A glutamate sits beside a run of valines and a proline on a strand of the target, a DUF6916 domain-containing protein from unclassified Acidobacteriota. The starting nanobody meets that charge with two arginines. Every structure and outcome here is computed, and none has been tested at the bench.

Target sequence: MTHAALTENLNTKFVIRYGDADALELELTEISKPTVTRRQEFFSIIFRGPRDRFLPQGTYHMEHDKLGQFDLFLVPVEQDQNSYYYQAVFNRLYPSPPDDAARATEQN

Starting nanobody: DVQLQESGGGLVQAGGSLRLSCAASGSIFPFNTVGWWRQAPGKEREFVARILDGEITRLADSVKGRFTISIDSAENTLALQMNRLKPEDTAVYYCFAVSLTSYWGQGTQVTVSS

Backbone model:
């Protein structure tokens, strides 16, 4: 999932499913400018969620009408009277070189 | 491994000011979100202020107009300037920083006497 794809879907709703039929809507409200290096793209996004359901830090399965399904690590970073706010960080590695020797590259 | 250390807490009379600082092992600027939360006795931890990517600032409604959050690039620290303090501001103040995961300081006590 790319910075461009997320930017096109700013202010849209993402759904977290909890095993059962329970669902929680979050809204994508902020996207930071990407930091691009020779080997990676790095940016953060902020979701807004309802005040009546707090999400502790952790990995959540999320669904979006256009972007599909994915897992995101969410961290609470802000709250107000009506909302909790959560950060997800994207650290995309550029394609690995063809040589796969001994460079243990970890993806995020 | 990241360690955060708060300083600048203390006892102050209502209407007074304090400036909190937070230093990280390494640079405070590389975090995606840095900020402050507080916890009063018997209450849940409460959001105070944060900066996203060194640029986008948010403050809790209860502190808007009185508190200012900033990054001091010369000292490589996160700061919270607290003006016109009220007894309701009495709490332990925690620095937090987020990159791939969250990091928290041990807290610094702020006590505002009436």
């Amino acid at each position: 999932m790319t910075h461009a794809a997320l930017t096109e879907n700013l202010n849209t709703k993402f759904v977290i499913r909890y095993g059962d039929a329970d669902a929680l809507e979050l809204e994508l409200t902020e996207i930071s400018k990407p930091t691009v290096t020779r080997r990676q793209e790095f940016f953060s996004i902020i979701f807004r969620g309802p005040r009546d359901r707090f999400l502790p830090q952790g990995t959540y399965h999320m669904e979006h009408d256009k972007l599909g399904q994915f897992d995101l690590f969410l961290v609470p970073v802000e709250q107000d009277q009506n909302s909790y706010y959560y950060q997800a960080v994207f650290n995309r590695l550029y394609p690995s070189p063809p040589d796969d020797a001994a460079r243990a590259t970890e993806q995020n | 491994d990241v360690q955060l250390q708060e300083s600048g807490g203390g006892l102050v009379q209502a209407g007074g000011s304090l400036r909190l600082s937070c230093a990280a092992s390494g640079s405070i600027f590389p975090f995606n979100t840095v900020g402050w939360w507080r916890q009063a006795p018997g209450k849940e931890r409460e959001f105070v202020a944060r900066i996203l990517d060194g640029e986008i600032t948010r403050l809790a409604d209860s502190v808007k107009g009185r508190f200012t959050i900033s990054i001091d690039s010369a000292e490589n620290t996160l700061a919270l300037q607290m003006n016109r303090l009220k007894p309701e501001d009495t709490a332990v103040y925690y620095c937090f920083a987020v990159s791939l995961t969250s990091y928290w300081g041990q807290g610094t006590q702020v006590t505002v006497s009436s």

Numbering runs sequentially along each chain, without an antibody scheme. The glutamate is the target's Glu78, and the arginines are the binder's Arg50 and Arg58. Edits always name binder residues, and the starting design is the first lead.

## Round 1: Thr33Gln + Ile56Thr + Val98Leu

Thr33 in CDR1 rests on target Val77 and hydrogen-bonds to target Gln87. Ile56 in CDR2 grazes target Glu30, and Val98 in CDR3 contacts the target's Val75, Val77 and Gln87.

The combination is a large predicted loss, with no reliable binding pose. Two longer side chains may crowd the area around target Val77, but no edit is isolated.

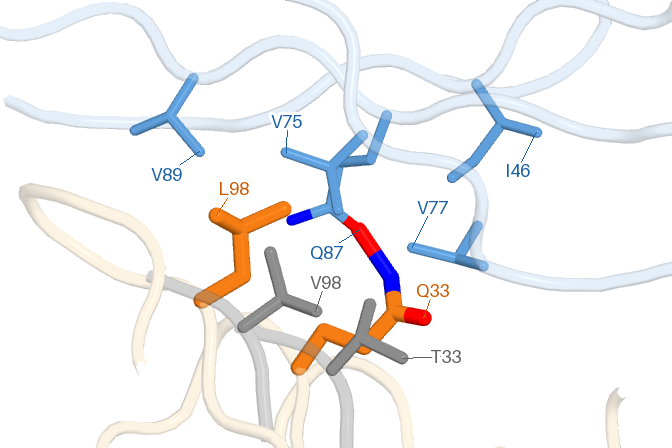
Val98Leu and Thr33Gln near target Val75, Val77 and Gln87, with old side chains gray, new ones orange and target residues blue. The close-ups each come from a single predicted structure, whose polar contacts are dashed; the text goes by what most predictions agree on, which may be fewer bonds.

## Round 2: Leu100Tyr

Leu100 in CDR3 lies against target Val89.

Predicted binding is essentially unchanged, and the lead stays. The tyrosine meets target Phe73 instead, apparently trading one hydrophobic contact for another.

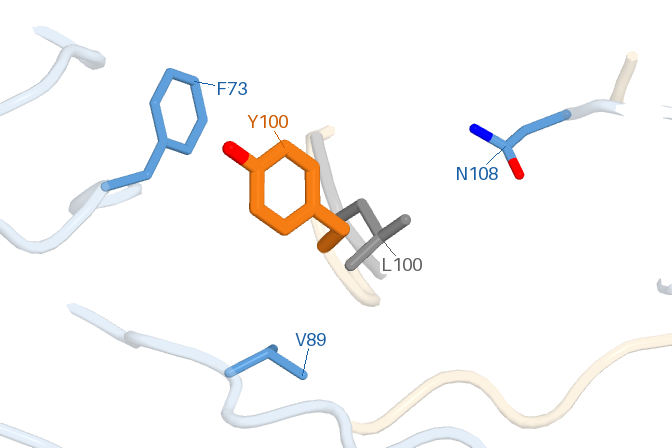
Leu100Tyr with target Phe73 and Val89.

## Round 3: Asp53Thr + Phe96Leu + Ser99Leu

Asp53 in CDR2 hydrogen-bonds to target Ser32 and Ser44. In CDR3, Phe96 touches target Val77, and the Ser99 backbone bonds to target Gln87.

These edits are expected to hurt. Thr53 still touches target Ser32 but bonds to neither serine, and both leucines make only faint contact. Binder Arg58 gains a salt bridge to target Glu30, which seems too little to offset the lost hydrogen bonds.

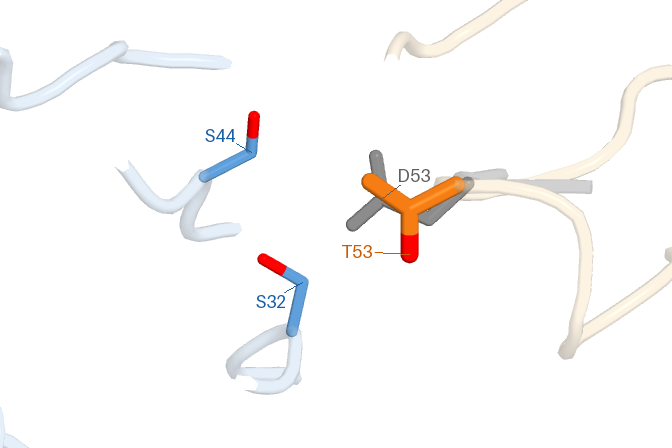
Asp53Thr with target Ser32 and Ser44.

## Round 4: Thr33Asp + Ile56Glu + Ser102Met

Thr33 contacts target Val77 and Gln87, Ile56 brushes target Glu30, and Ser102 in CDR3 hydrogen-bonds to target Gln57.

The variant is a much poorer predicted binder and has no dependable pose. Adding two negative charges near a surface bearing Glu30 and Glu78 could be costly, though the methionine may contribute too.

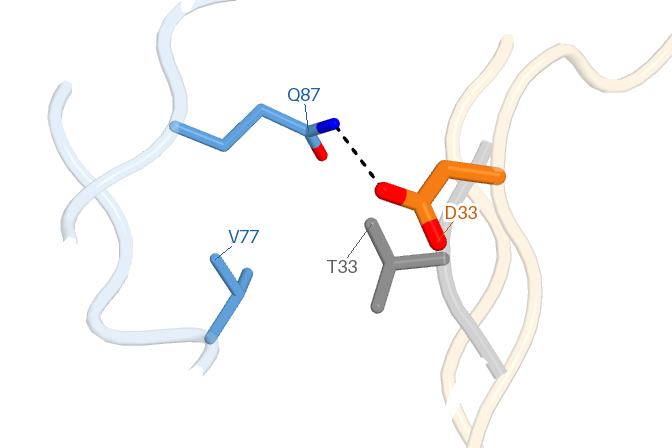
Thr33Asp with target Val77 and Gln87.

## Round 5: Glu55Asp + Ile56Leu + Leu100Tyr

Glu55 in CDR2 has no consistent partner, Ile56 only skims target Glu30, and Leu100 sits on target Val89.

This is a predicted gain, and all three edits enter the current lead. Leu56 settles on target Ser32, Asp55 just reaches target Lys33, and Tyr100 lightly touches target Phe73 and Val75. Binder Leu52 adds contacts with target Ser32 and Ser44, and binder Asp53 bonds to the Ser44 backbone. Since Leu100Tyr alone was neutral, a better-seated CDR2 is the likelier explanation.

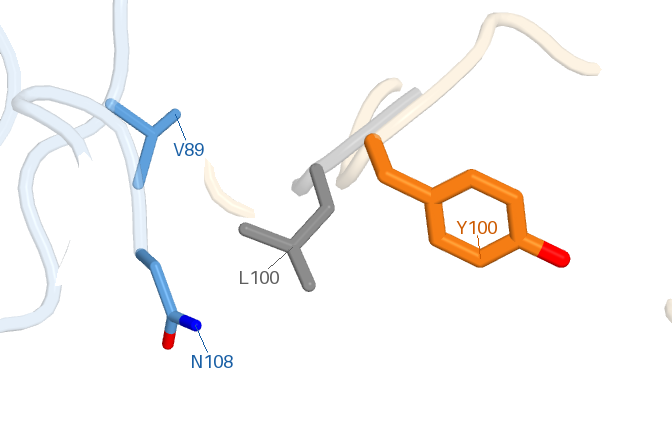
Leu100Tyr with target Val89 and Asn108.

## Round 6: Leu52Thr

Leu52 in CDR2 presses against the target's Ser32, Ser44 and Ile46.

The variant is expected to be a much stronger binder and becomes the current lead. Thr52 itself only grazes target Ser44, Ile46 and Gln87. However, binder Arg50 now lies against target Ile46 and Val77, and binder Asp55 against target Ser32. The smaller residue probably lets its neighbors close in, outweighing the loss of binder Arg58's salt bridge to Glu30 and Val98's contact with Val77.

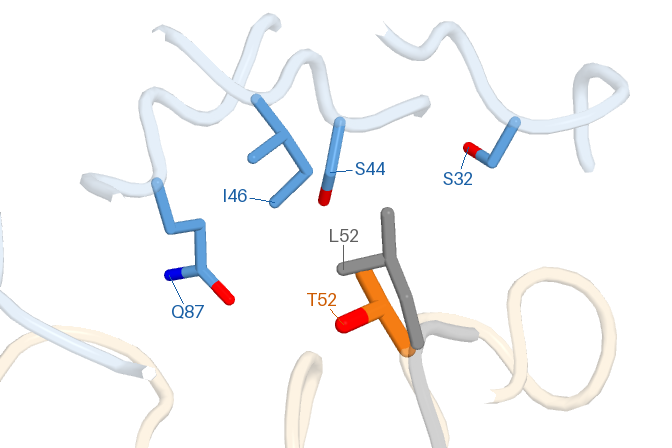
Leu52Thr with target Ser32, Ser44, Ile46 and Gln87.

## Round 7: Leu56Phe

Leu56 now covers the target's Glu30, Ile31 and Ser32.

The swap is a predicted loss. Phe56 keeps only a slight touch on target Glu30, while binder Arg50, Asp53 and Asp55 each lose an interaction. The rigid ring may fit poorly enough to unsettle the loop.

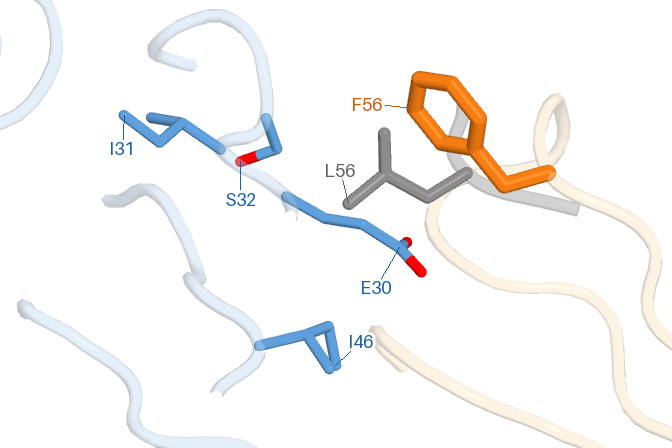
Leu56Phe with target Glu30, Ile31, Ser32 and Ile46.

## Round 8: Asp53Asn

Asp53 hydrogen-bonds to target Ser32 and to both the side chain and backbone of target Ser44, and it also touches target Phe42.

Asparagine is expected to hurt. It retains a bond to Ser44, but those to Ser32 and the Ser44 backbone disappear, and binder Asp55 loses its bond to the target's Lys33 backbone. The network likely needs a carboxylate's two accepting oxygens, where an amide has one.

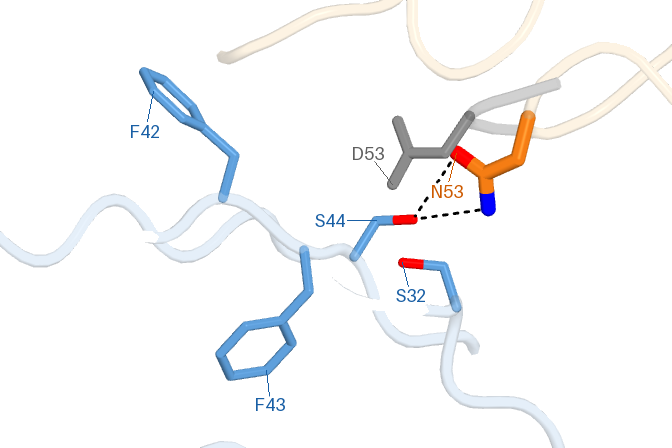
Asp53Asn with target Ser32, Phe42, Phe43 and Ser44.

## Round 9: Ser102Tyr

Ser102 makes a hydrogen bond to target Gln57.

Tyrosine is expected to help, and it joins the current lead. It lies across target Gln57, Val75 and Pro76 and bonds to the Pro76 backbone. Binder Tyr100 gains contact with target Phe73 and binder Arg58 bonds to target Tyr85, although a few interactions go, including binder Thr101's bond to Gln57. The ring probably covers nonpolar surface that serine could not reach.

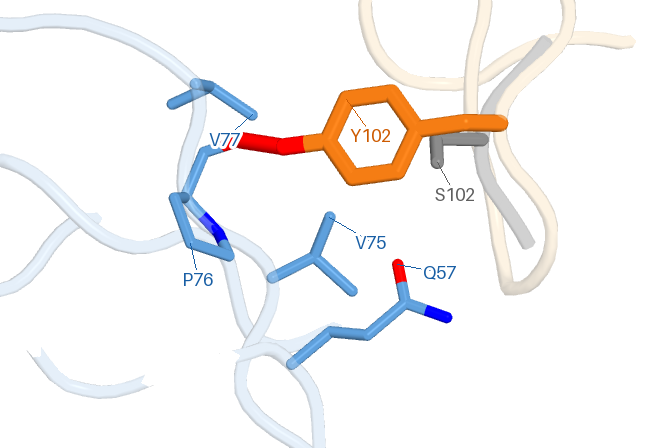
Ser102Tyr with target Gln57, Val75, Pro76 and Val77.

## Round 10: Thr52Tyr

Thr52 is in light contact with target Ser44, Ile46 and Gln87.

The result is a far poorer predicted binder, for which no trustworthy pose emerges. With threonine preferred over both leucine and tyrosine, space here appears limited.

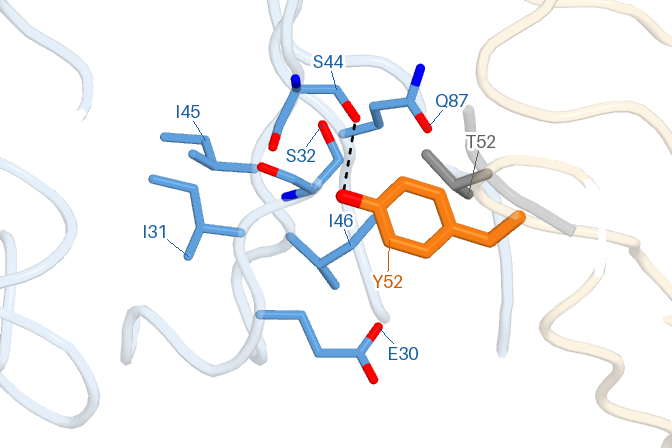
Thr52Tyr with target Ser32, Ser44, Ile46 and Gln87.

## Round 11: Arg58Gln + Ser99Gly + Tyr102Phe

Arg58 in CDR2 forms a salt bridge with target Glu78 and bonds to target Tyr85. The Ser99 backbone bonds to target Gln87, and Tyr102 spans target Gln57, Val75 and Pro76.

The set is expected to hurt badly, and its pose is uncertain. It removes a positive charge and the tyrosine hydroxyl while probably loosening CDR3, and these effects cannot be separated.

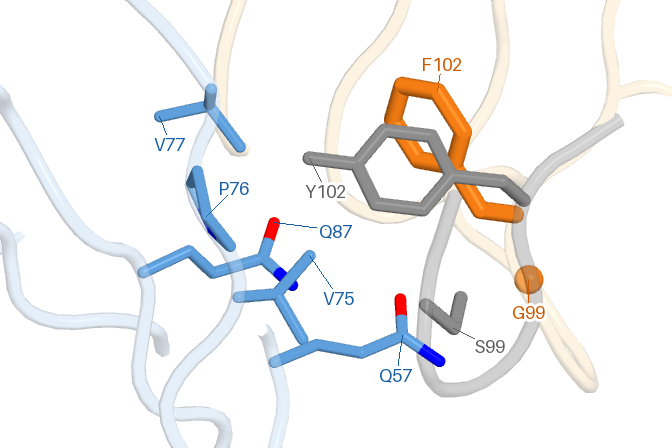
Tyr102Phe and Ser99Gly, laid onto the earlier design's pose, with target Gln57, Pro76 and Gln87.

## Round 12: Leu56Asn + Tyr100Leu + Tyr102Leu

Leu56 rests on target Glu30, Ile31 and Ser32, Tyr100 on target Phe73 and Val89, and Tyr102 on target Gln57, Val75 and Pro76.

A large predicted loss follows. Asn56 only hydrogen-bonds to Glu30, Leu100 makes glancing contacts, and Leu102 keeps Gln57 and Val75 but misses Pro76. Binder Asn32 and Asp53 each lose a bond to a target serine. Thinner coverage in two loops at once is a plausible cause.

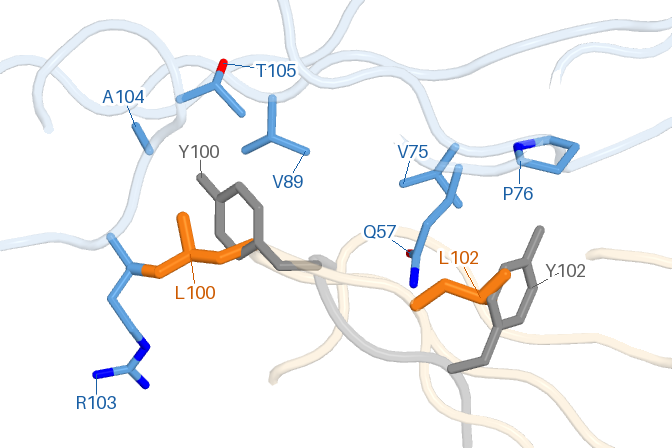
Tyr102Leu and Tyr100Leu with target Gln57, Val75, Pro76 and Val89.

## Round 13: Asn32Asp

Asn32 in CDR1 hydrogen-bonds to target Ser44 and touches target Val89.

This variant is expected to be a much weaker binder, with no settled pose. Aspartate matches asparagine in size but cannot donate a side-chain hydrogen bond. Its charge may also sit badly beside target Val89 and binder Asp53, which shares the same serine.

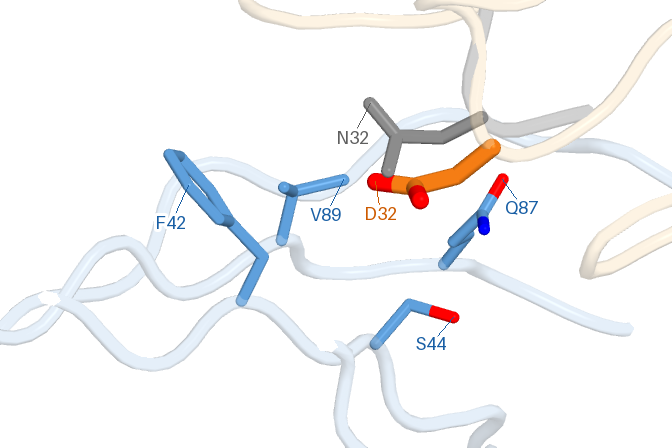
Asn32Asp with target Phe42, Ser44, Gln87 and Val89.

## Round 14: Phe96His + Tyr100Phe + Tyr102Lys

Phe96 now only brushes target Val77. Tyr100 contacts target Phe73 and Val89, while Tyr102 covers target Gln57, Val75 and Pro76.

Together they make a much poorer predicted binder. His96 and Phe100 touch the target only faintly, and Lys102 keeps just Val75. Binder Asn32 and Ser99 lose their hydrogen bonds too, suggesting a disturbance beyond the edited positions.

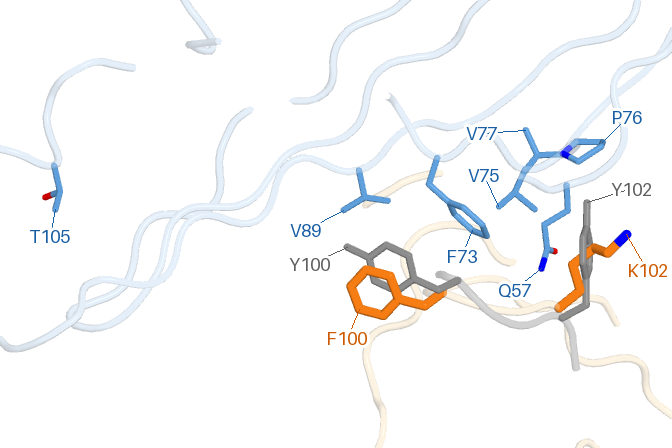
Tyr102Lys and Tyr100Phe with target Gln57, Phe73, Val75 and Pro76.

## Round 15: Tyr102Ala

Tyr102 lies on target Gln57, Val75 and Pro76, bonding to the proline's backbone.

Alanine is a predicted loss. It hardly reaches Gln57, binder Tyr100 leaves target Phe73, and binder Ser99 loses its bond to target Gln87. The tyrosine seems to steady CDR3 as well as supplying its own contacts.

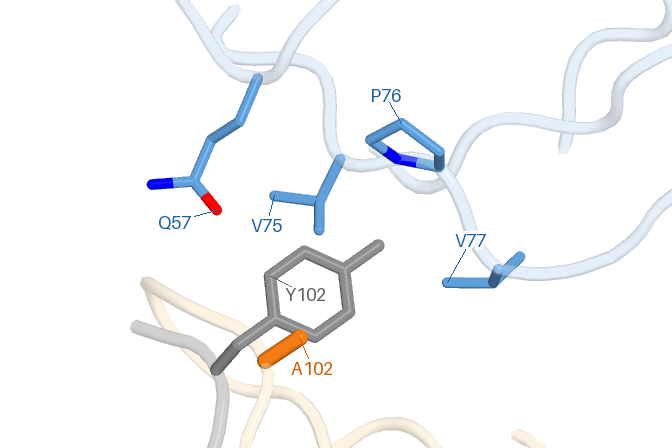
Tyr102Ala with target Gln57, Val75, Pro76 and Val77.

## Round 16: Asp53Ser

Asp53 links target Ser32 and Ser44 through hydrogen bonds and touches target Phe42.

Serine is expected to hurt considerably. It bonds only to Ser44, and binder Asn32, Arg58 and Ser99 all lose hydrogen bonds. Like threonine and asparagine, it apparently cannot bridge the two target serines.

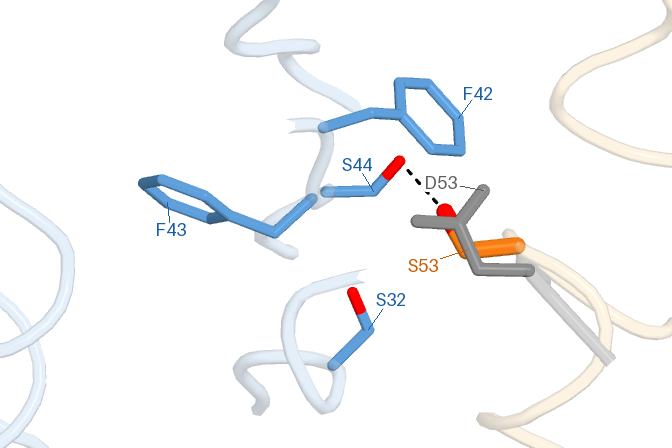
Asp53Ser with target Ser32, Phe42, Phe43 and Ser44.

## Round 17: Arg50Lys + Arg58Thr + Ser99Pro

Arg50 in CDR2 forms salt bridges with target Glu30 and Glu78 and touches target Ile46. Arg58 pairs with target Glu78 and Tyr85, and the Ser99 backbone bonds to target Gln87.

The variant is expected to be a far weaker binder, and its pose moves. Lys50 pairs with Glu78 alone, Thr58 scarcely touches it, and Pro99 rests on target Val89 without the backbone bond. Fewer salt bridges and proline's missing amide hydrogen could both matter.

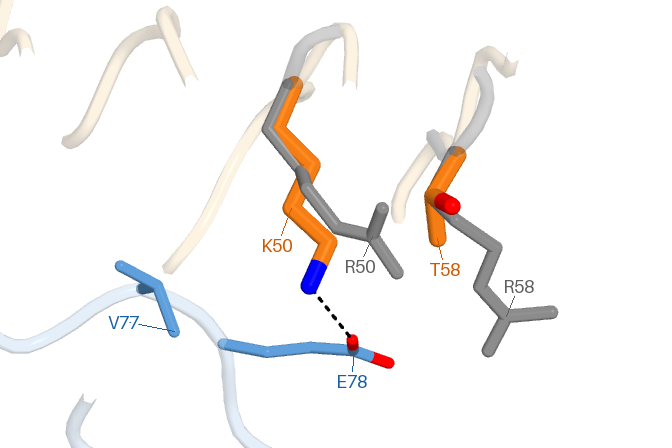
Arg50Lys and Arg58Thr, with the old binder laid onto the new pose, beside target Val77 and Glu78.

## Round 18: Asn32Arg + Leu56Ala + Tyr102Glu

Asn32 contacts target Ser44 and Val89, Leu56 covers target Glu30 through Ser32, and Tyr102 reaches target Gln57, Val75 and Pro76.

This is a large predicted loss. Arg32 touches target Phe42 and Val89 without bonding to Ser44, Ala56 has no lasting contact, and Glu102 retains only Gln57. A new salt bridge from binder Glu44 to target Arg51 apparently cannot make up for these changes.

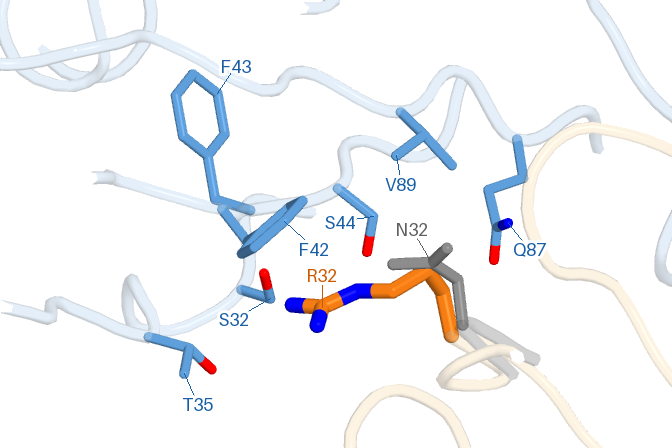
Asn32Arg with target Phe42, Ser44, Gln87 and Val89.

## Round 19: Thr33His

Thr33 sits on target Val77 and bonds to target Gln87 through both backbone and side chain.

Histidine is expected to hurt severely, leaving no credible pose. Neither it nor the glutamine and aspartate tried earlier has threonine's compact pairing of methyl and hydroxyl, which likely suits a valine next to a glutamine.

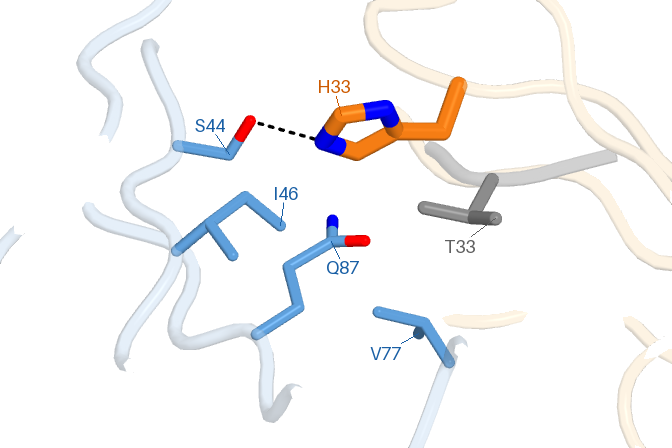
Thr33His with target Ser44, Ile46, Val77 and Gln87.

## What the predictions favor

The best design is the lead from round 9, carrying Leu52Thr + Glu55Asp + Ile56Leu + Leu100Tyr + Ser102Tyr. It is a far better predicted binder than the start, with a confidently modelled interface.

Final nanobody: DVQLQESGGGLVQAGGSLRLSCAASGSIFPFNTVGWWRQAPGKEREFVARITDGDLTRLADSVKGRFTISIDSAENTLALQMNRLKPEDTAVYYCFAVSYTYYWGQGTQVTVSS

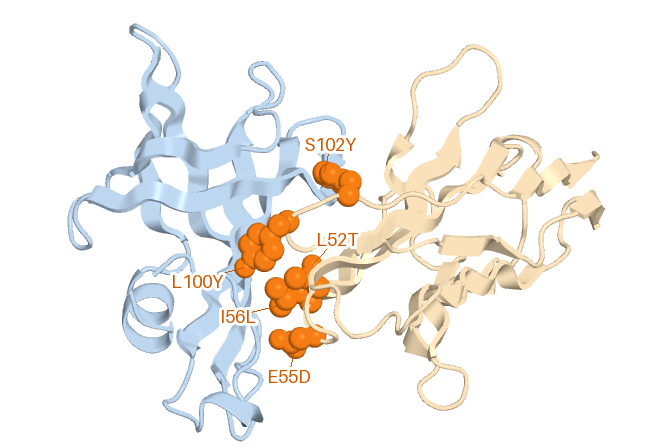
The final complex, with the target pale blue, the binder pale orange and side chains that differ from the start as orange spheres.

Around the target's Ser32 and Ser44, the predictions favor precise hydrogen bonding: aspartate at binder position 53 to bridge both serines, and a neutral asparagine at 32. Nearby, they favor a small threonine at binder position 52 and leucine over phenylalanine at 56. At binder position 33, threonine serves both target Val77 and Gln87.

The target's Glu30 and Glu78 are met by binder Arg50 and Arg58, although these were only replaced alongside other edits. The nonpolar stretch at target Val75 and Pro76 is best served by tyrosine at binder position 102, adding a ring and a backbone hydrogen bond. Binder Tyr100 covers target Phe73 and Val89, but showed no benefit alone.

The predictions argue against bulky side chains at binder positions 33, 52 and 56, negative charge at 32, removing the carboxylate at 53, and trimming away the ring at 102.